Tuning a minibinder against a DUF4258 protein

The target was a DUF4258 domain-containing protein from Paenibacillaceae, and the sequence used may be just one domain of it. The site was a mostly helical patch flanked by loops, offering a mix of aromatic, polar and charged groups.

Target sequence: MEKTLFLKKVEEALDQQTLQMTEWASHAFWKAGFTTEHLRQLLLHPRKMTEDQEDGCEASYIIFGEKTKKAKVCISGGQVILVWLEYNKVPFIM

Starting binder, 87 residues: QSPLEKIKLLMELARKGRDLMDVAVLIKQFLRRHVKSKKLKKELEDKGYKIYMEAHDAKTKKEKQKVVEKLLKILKEVEEVVKKENQ

Co-folded model of the target and the binder:
């Protein structure tokens, strides 16, 4: 799947709140203090994307944000899934 | 804006019923910034994590409403801690 189409499907999943997360990704969110807005900025404004093959997935990419931020996202059976997230702490929002 | 005003805003966000995982994360950030007791901070963060995972797993409207109720309950607990610490 081409990068532009992949990101369009990710954006649709974020907008419709249908993006799934593994428990591993959800835990990383909690630990880092990541919110949906931080995720949106990371996934939809990538510095770089590399295709990463994943059995059972139509498409899979590692999405690189600023410096140490990166996430693996796949599409399986039309479902957009955040597989894992690597991230340092986010700034306080409150 | 005072910590008590921030708690009120967090309650309003929870009542909207959207982005409930985000509300739980914002509670964690509030605890780290505004709660002084290390023991109470840890206990409330652990409660917050459980609610966060319930928000992650919630699929039905009833399940999401239960998460909203738990978020409001923990926010009332946080409010009382802040009031007590700032007497």
């Amino acid at each position: 799947m081409e990068k532009t189409l992949f990101l369009k499907k990710v954006e649709e999943a974020l907008d419709q709140q249908t993006l799934q997360m593994t428990e591993w990704a959800s835990h990383a969110f909690w630990k880092a203090g990541f919110t949906t807005e931080h995720l949106r900025q990371l996934l939809l404004h990538p510095r770089k994307m590399t295709e990463d093959q994943e059995d059972g997935c139509e498409a899979s990419y590692i999405i690189f944000g600023e410096k140490t931020k990166k996430a693996k996202v796949c599409i399986s059976g039309g479902q957009v899934i955040l597989v894992w997230l690597e991230y340092n702490k986010v700034p306080f929002i409150m | 804006q005072s910590p008590l005003e921030k708690i009120k805003l967090l309650m309003e966000l929870a009542r909207k019923g959207r982005d409930l995982m985000d509300v739980a994360v914002l509670i964690k950030q509030f605890l780290r910034r505004h709660v002084k007791s290390k023991k109470l901070k840890k206990e409330l963060e652990d409660k917050g994590y459980k609610i966060y995972m319930e928000a992650h797993d919630a699929k039905t409207k009833k399940e999401k409403q239960k998460v909203v109720e738990k978020l409001l309950k923990i926010l009332k607990e946080v409010e009382e801690v802040v009031k007590k610490e700032n007497q």

Structures and outcomes alike were computed, so every statement about binding here is a prediction from a modeled interface, not a measurement.

At the start, the binder's second helix, including D22, V25, K28 and Q29, lay along the target's W30 to T36. Its third helix brought Y49, Y52 and H56 against the target's S26, H27 and W30. In each round, a script mutated the working design, meaning the best binder so far, and the result was compared with it.

Round 1 paired M21E with Y49K, and the predicted effect was negative. The binder's M21 had only grazed the target, while Y49 had hydrogen-bonded to the target's H27 and rested against W30. The mutant could not be placed with confidence. Losing the aromatic ring may have mattered, but so may either new charge.

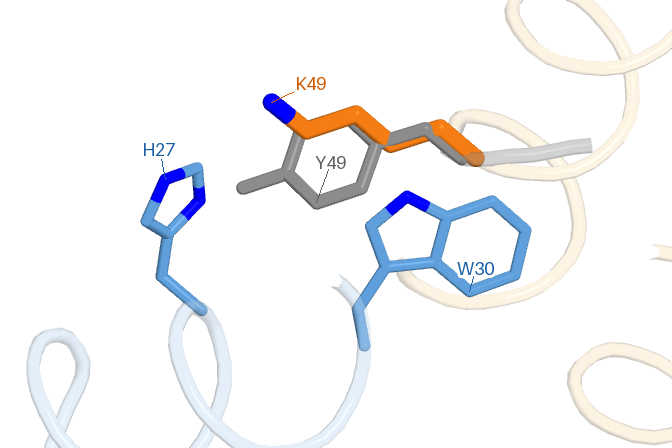
Y49K beside the target's H27 and W30, with the old side chain in gray, the new one in orange and target residues in blue. These views use one predicted model apiece and draw its polar contacts as dashes; the description keeps to bonds found in a majority of the models.

Round 2 brought D19Y and Q29H, which together outperformed the starting binder in silico. In a binder loop, D19 had hardly reached the target's Q17 and T36, whereas the larger tyrosine lay against both. At position 29, histidine kept glutamine's hydrogen bond to the target's G33 backbone, gave up the one to I93, and settled against G33, F92 and M94. Both rings plausibly covered more surface, and both were carried forward.

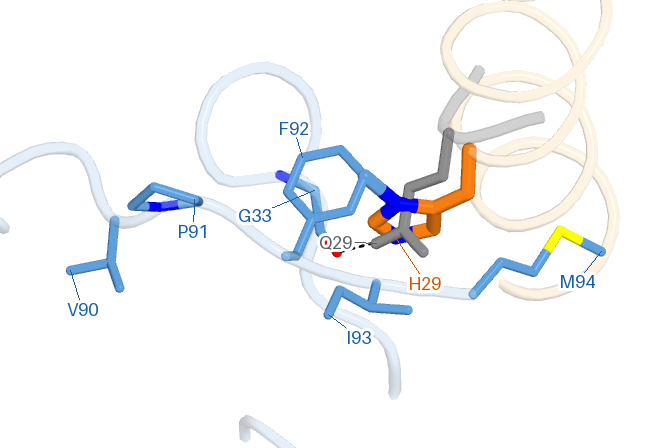
Q29H with the target's G33 and the stretch from V90 to M94.

Round 3 tested Y52N alone, with a large negative predicted effect. On the third helix, Y52 had leaned on the target's S26 and W30 and hydrogen-bonded to the S26 backbone. With asparagine, no reliable complex emerged. A short amide can form hydrogen bonds, but it probably lacked the reach and broad face of tyrosine.

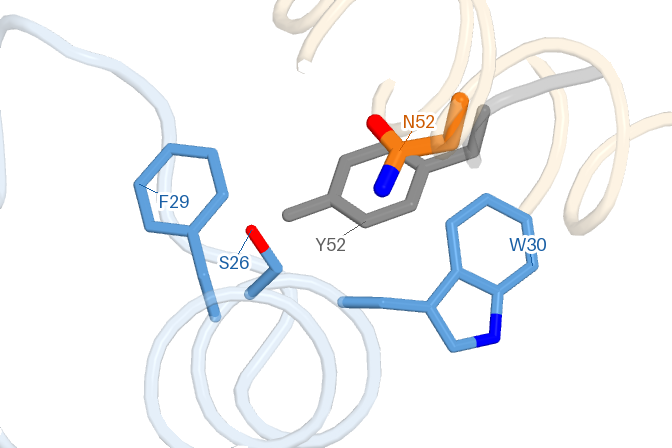
Y52N near the target's S26, F29 and W30.

In round 4, K28P with M53I underperformed badly in silico. The binder's K28 had lain along the target's W30 and hydrogen-bonded to the backbone of W30 and K31, while M53 had touched S26. The mutant's placement was uncertain. Proline cannot donate those bonds and tends to disrupt a helix, making it the likelier cause.

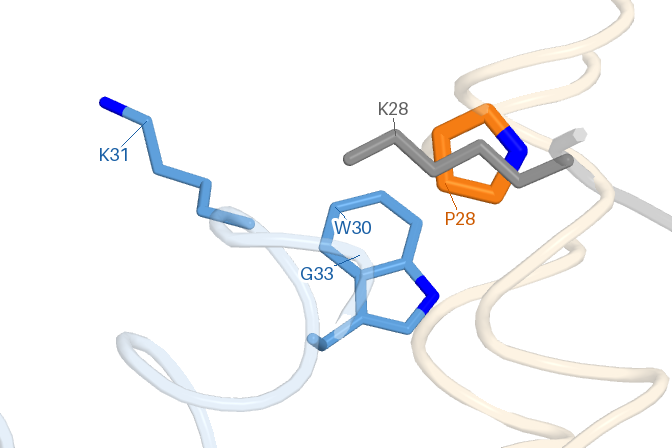
K28P beside the target's W30, K31 and G33.

The predicted effect of K28D and R33L in round 5 was also strongly negative, and the model found no dependable binding arrangement. The binder's R33 had only skimmed the target's I93 and M94. Aspartate at position 28 is short and negatively charged, so it seemed a poor substitute for a lysine reaching toward backbone oxygens.

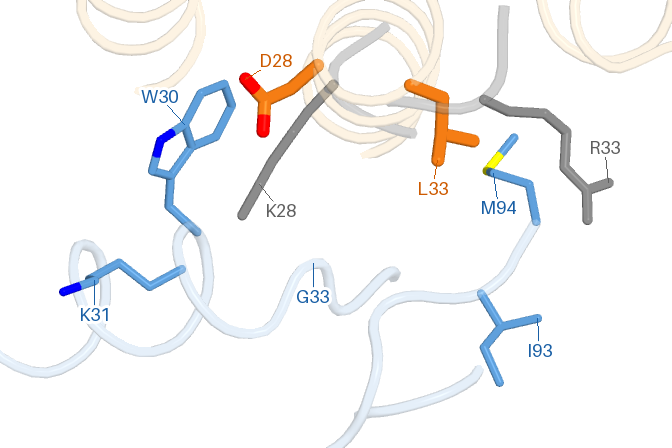
K28D and R33L with the target's W30, K31, G33, I93 and M94.

Round 6 combined K28R with Y52N and underperformed by a wide margin in silico. Again the binder had no trustworthy position on the target. Arginine preserved the positive charge, but Y52N had already caused a similar drop alone, so this round said little about arginine.

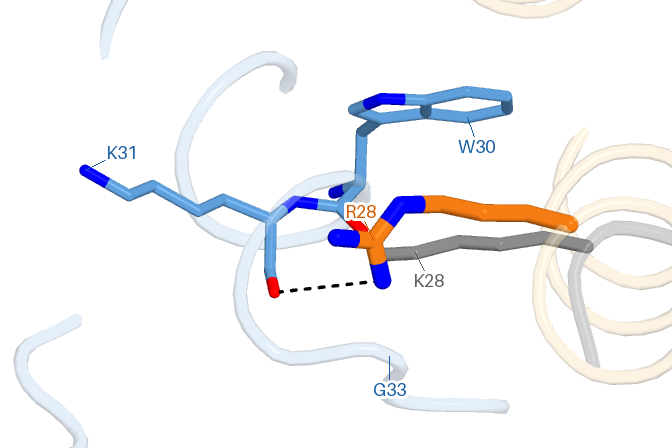
K28R next to the target's W30, K31 and G33.

Round 7 made the single mutation D57Y, and its predicted effect was positive. On the third helix, D57 had sat close to the target's E23, putting like charges together. Tyrosine instead lay against E23 and hydrogen-bonded to it, so the gain probably came from replacing repulsion with a favorable contact. Nearby, the binder's H56 traded its hydrogen bond to the target's M21 backbone for packing against that residue. Y57 joined the working design.

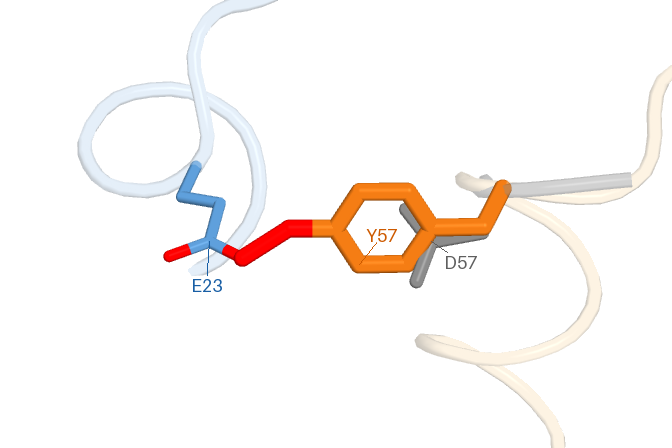
D57Y alongside the target's E23.

V25L, in round 8, had a large negative predicted effect. In the second helix, V25 had nestled against the target's W30 and G33, yet the leucine version could not be docked convincingly. Greasiness alone was evidently not enough. Leucine branches farther from the backbone than valine, and that shape may have fitted poorly.

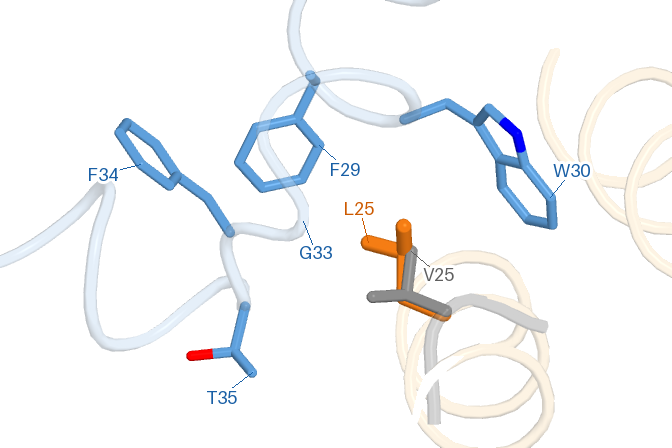
V25L among the target's F29, W30, G33, F34 and T35.

Round 9 introduced Y19F and K59E, and the pair underperformed in silico. Without tyrosine's hydroxyl, the binder's ring at position 19 still met the target's Q17 but no longer T36. In another binder loop, K59 had hydrogen-bonded to the target's Q20, whereas glutamate found no lasting partner. Either loss could have been responsible.

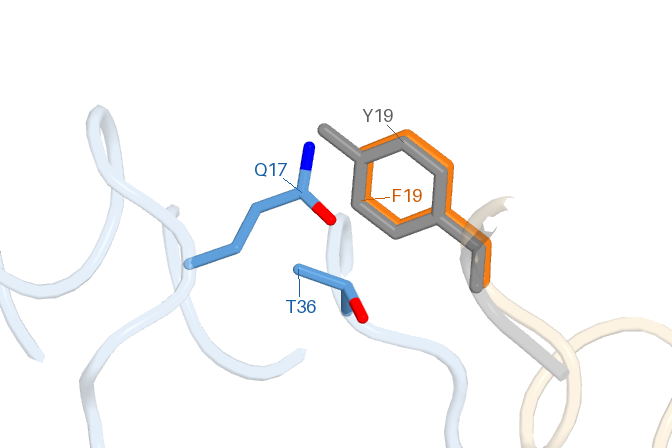
Y19F with the target's Q17 and T36.

For D22E and Y49M in round 10, the predicted effect was sharply negative. The binder's D22 had fitted against the target's T35 and T36, hydrogen-bonding to both the side chain and backbone of T36. Glutamate kept only the T35 contact, suggesting that one extra carbon misplaced the acid. Methionine at 49 touched the target's H27 and W30 without tyrosine's hydrogen bond, and the binder's Y57 lost its hold on E23.

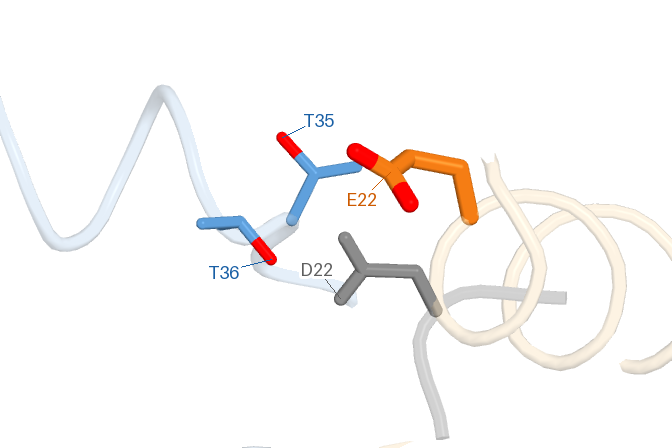
D22E beside the target's T35 and T36.

Round 11 put L26F together with Y49M and underperformed in silico. On the second helix, phenylalanine kept leucine's contact with the target's T35 and added M94. Methionine stayed against the target's W30 but lacked the bond to H27, and the binder's Y57 no longer packed against E23. The added contact did not bring a net gain.

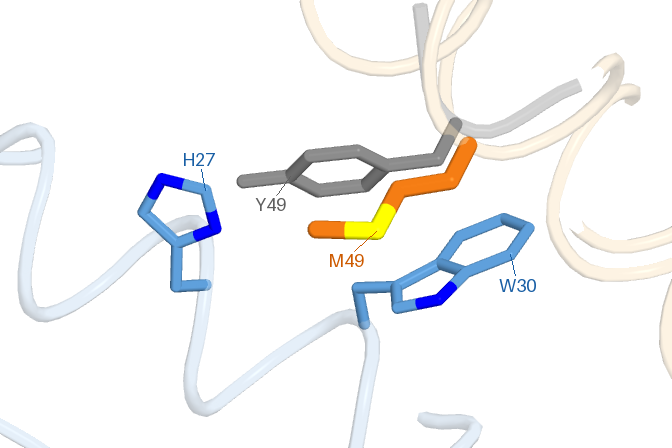
Y49M near the target's H27 and W30.

In round 12, V25I and G48L jointly outperformed the working design in silico. Isoleucine retained valine's contacts with the target's W30 and G33 and extended to F34 and T35. Unlike leucine, it shares valine's branch next to the backbone, which may explain why its extra carbon was accommodated. On the third helix, leucine met the target's W30 where glycine had offered almost nothing, and it also favors helices more. The binder's E45 gained contact with W30, and H56 with E23. Both mutations were kept, though their contributions could not be separated.

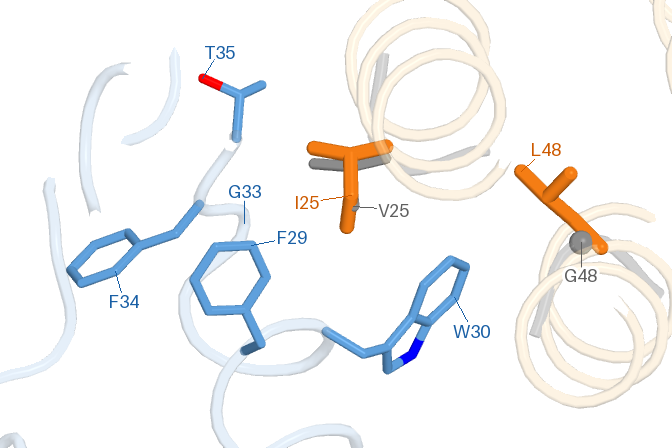
V25I and G48L with the target's F29, W30, G33, F34 and T35.

Round 13 tried H29Q and L48A, with a negative predicted effect. Glutamine preserved the hydrogen bond to the target's G33 backbone but not histidine's snug fit there. Alanine scarcely reached the target's W30, and the binder's E45 lost that contact too. Other contacts shifted in both directions, but the result was consistent with bulk helping at one or both positions.

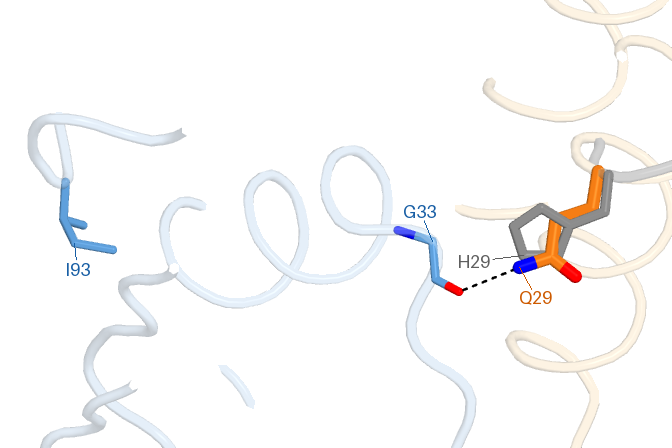
H29Q near the target's G33 and I93.

L9F, in round 14, was about neutral in silico. Neither side chain at this first-helix position made sustained contact with the target. The binder's H56 lost contact with the target's E23 at no evident cost, and the working design stayed as it was.

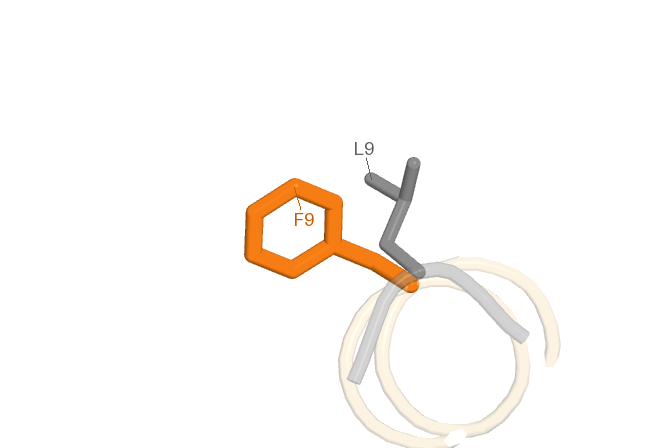
L9F, with no target residue close enough to be drawn.

Round 15 repeated L9F alongside R32Q, and the predicted effect was again negligible. The binder's R32, near the target's K89 at the start, had no persistent partner by then, and glutamine found none either. Neither mutation was kept.

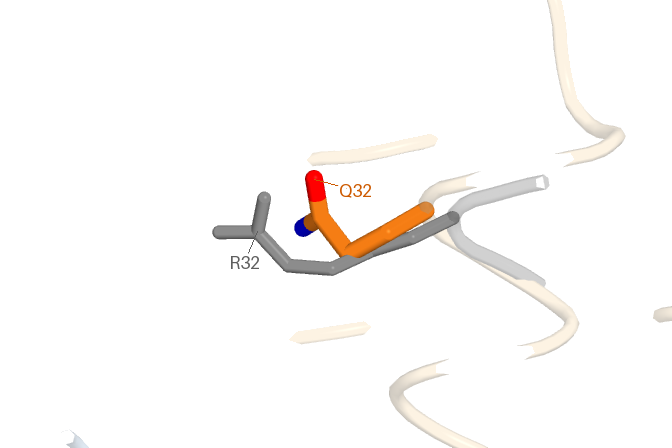
R32Q, with no target residue near enough to show.

With Y49M and M53R, round 16 came out roughly level in silico and was not adopted. Methionine again kept the target's W30 and lost the bond to H27, while arginine gave up faint contacts with E23 and S26. Among other shifts, the binder's R18 gained a hydrogen bond to the target's D15 backbone, perhaps compensating. The H27 bond thus appeared dispensable here, which cautioned against blaming Y49M alone for the earlier drops.

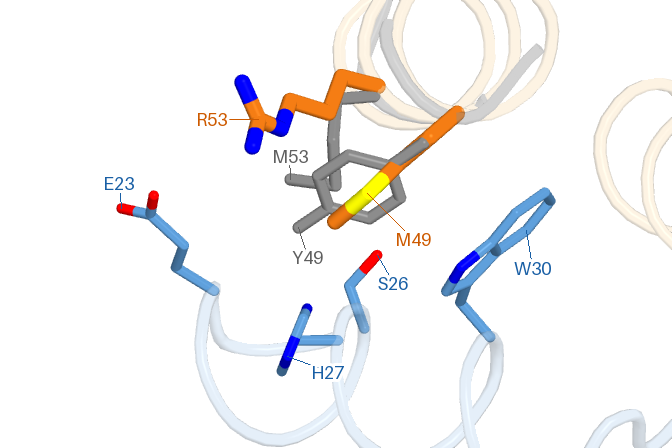
Y49M and M53R with the target's E23, S26, H27 and W30.

Round 17 combined D22N and K28L, and the predicted effect was large and negative. Asparagine is about the size of aspartate, yet it lost the hydrogen bonds to the target's T36 and barely reached it. Leucine still lay against the target's W30 but could not bond to its backbone. The binder's I25 also slipped away from F34 and T35, suggesting that these polar contacts had helped seat the second helix.

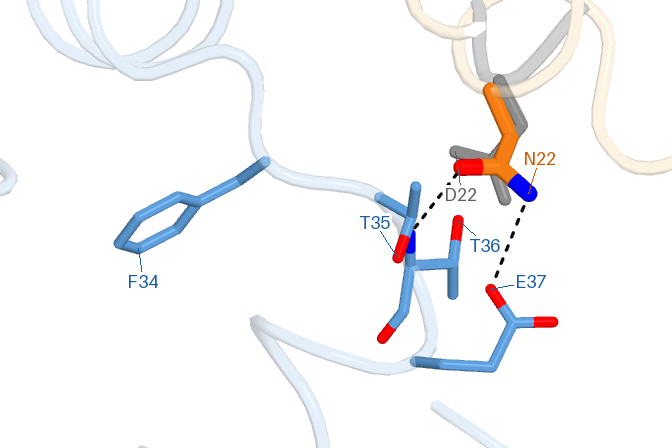
D22N near the target's F34, T35, T36 and E37.

R33K with Y52R, in round 18, underperformed heavily in silico. Position 33 made no consistent contact before or after. Arginine at 52 retained the bond to the target's S26 backbone, added one to its side chain and still touched W30, but lost tyrosine's packing against S26. The binder's I25, E45 and H56 each lost a contact too. As with asparagine, hydrogen-bonding ability seemed unable to replace the ring.

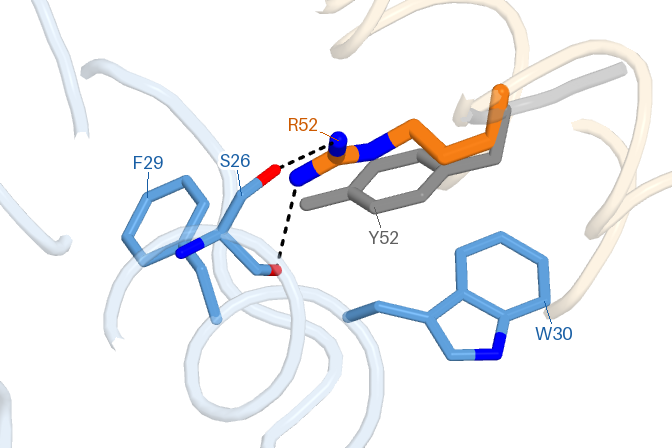
Y52R beside the target's S26, F29 and W30.

The best design overall came from round 12 and carried D19Y, V25I, Q29H, G48L and D57Y. It far outperformed the starting binder in silico, with a confidently predicted interface.

Final binder: QSPLEKIKLLMELARKGRYLMDVAILIKHFLRRHVKSKKLKKELEDKLYKIYMEAHYAKTKKEKQKVVEKLLKILKEVEEVVKKENQ

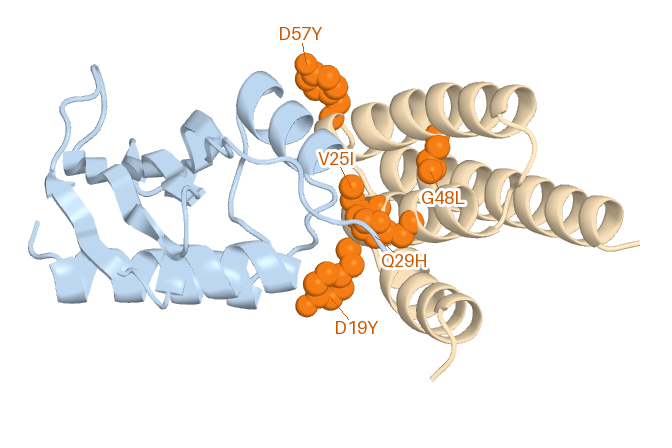
The whole final complex, with the target in pale blue, the binder in pale orange and side chains that differ from the start as orange spheres.

The predictions favored a binder that surrounded the target's W30, using I25, K28, E45, L48, Y49 and Y52. The clearest preferences came from single mutations: tyrosine over asparagine at 52, tyrosine over aspartate at 57 opposite the target's E23, and valine over leucine at 25, where isoleucine also fitted. Paired mutations pointed, less firmly, to aspartate at 22 for the target's T36, lysine at 28 for the W30 backbone, tyrosine at 19 over Q17 and T36, histidine at 29 against G33, and leucine at 48. The binder's H56 bonded to the target's S26 but was never varied, while positions 9 and 32 tolerated change. The models argued against placing an acid beside the target's E23, altering the length or charge of the binder's D22, removing the lysine at 28, or giving up the ring at 52.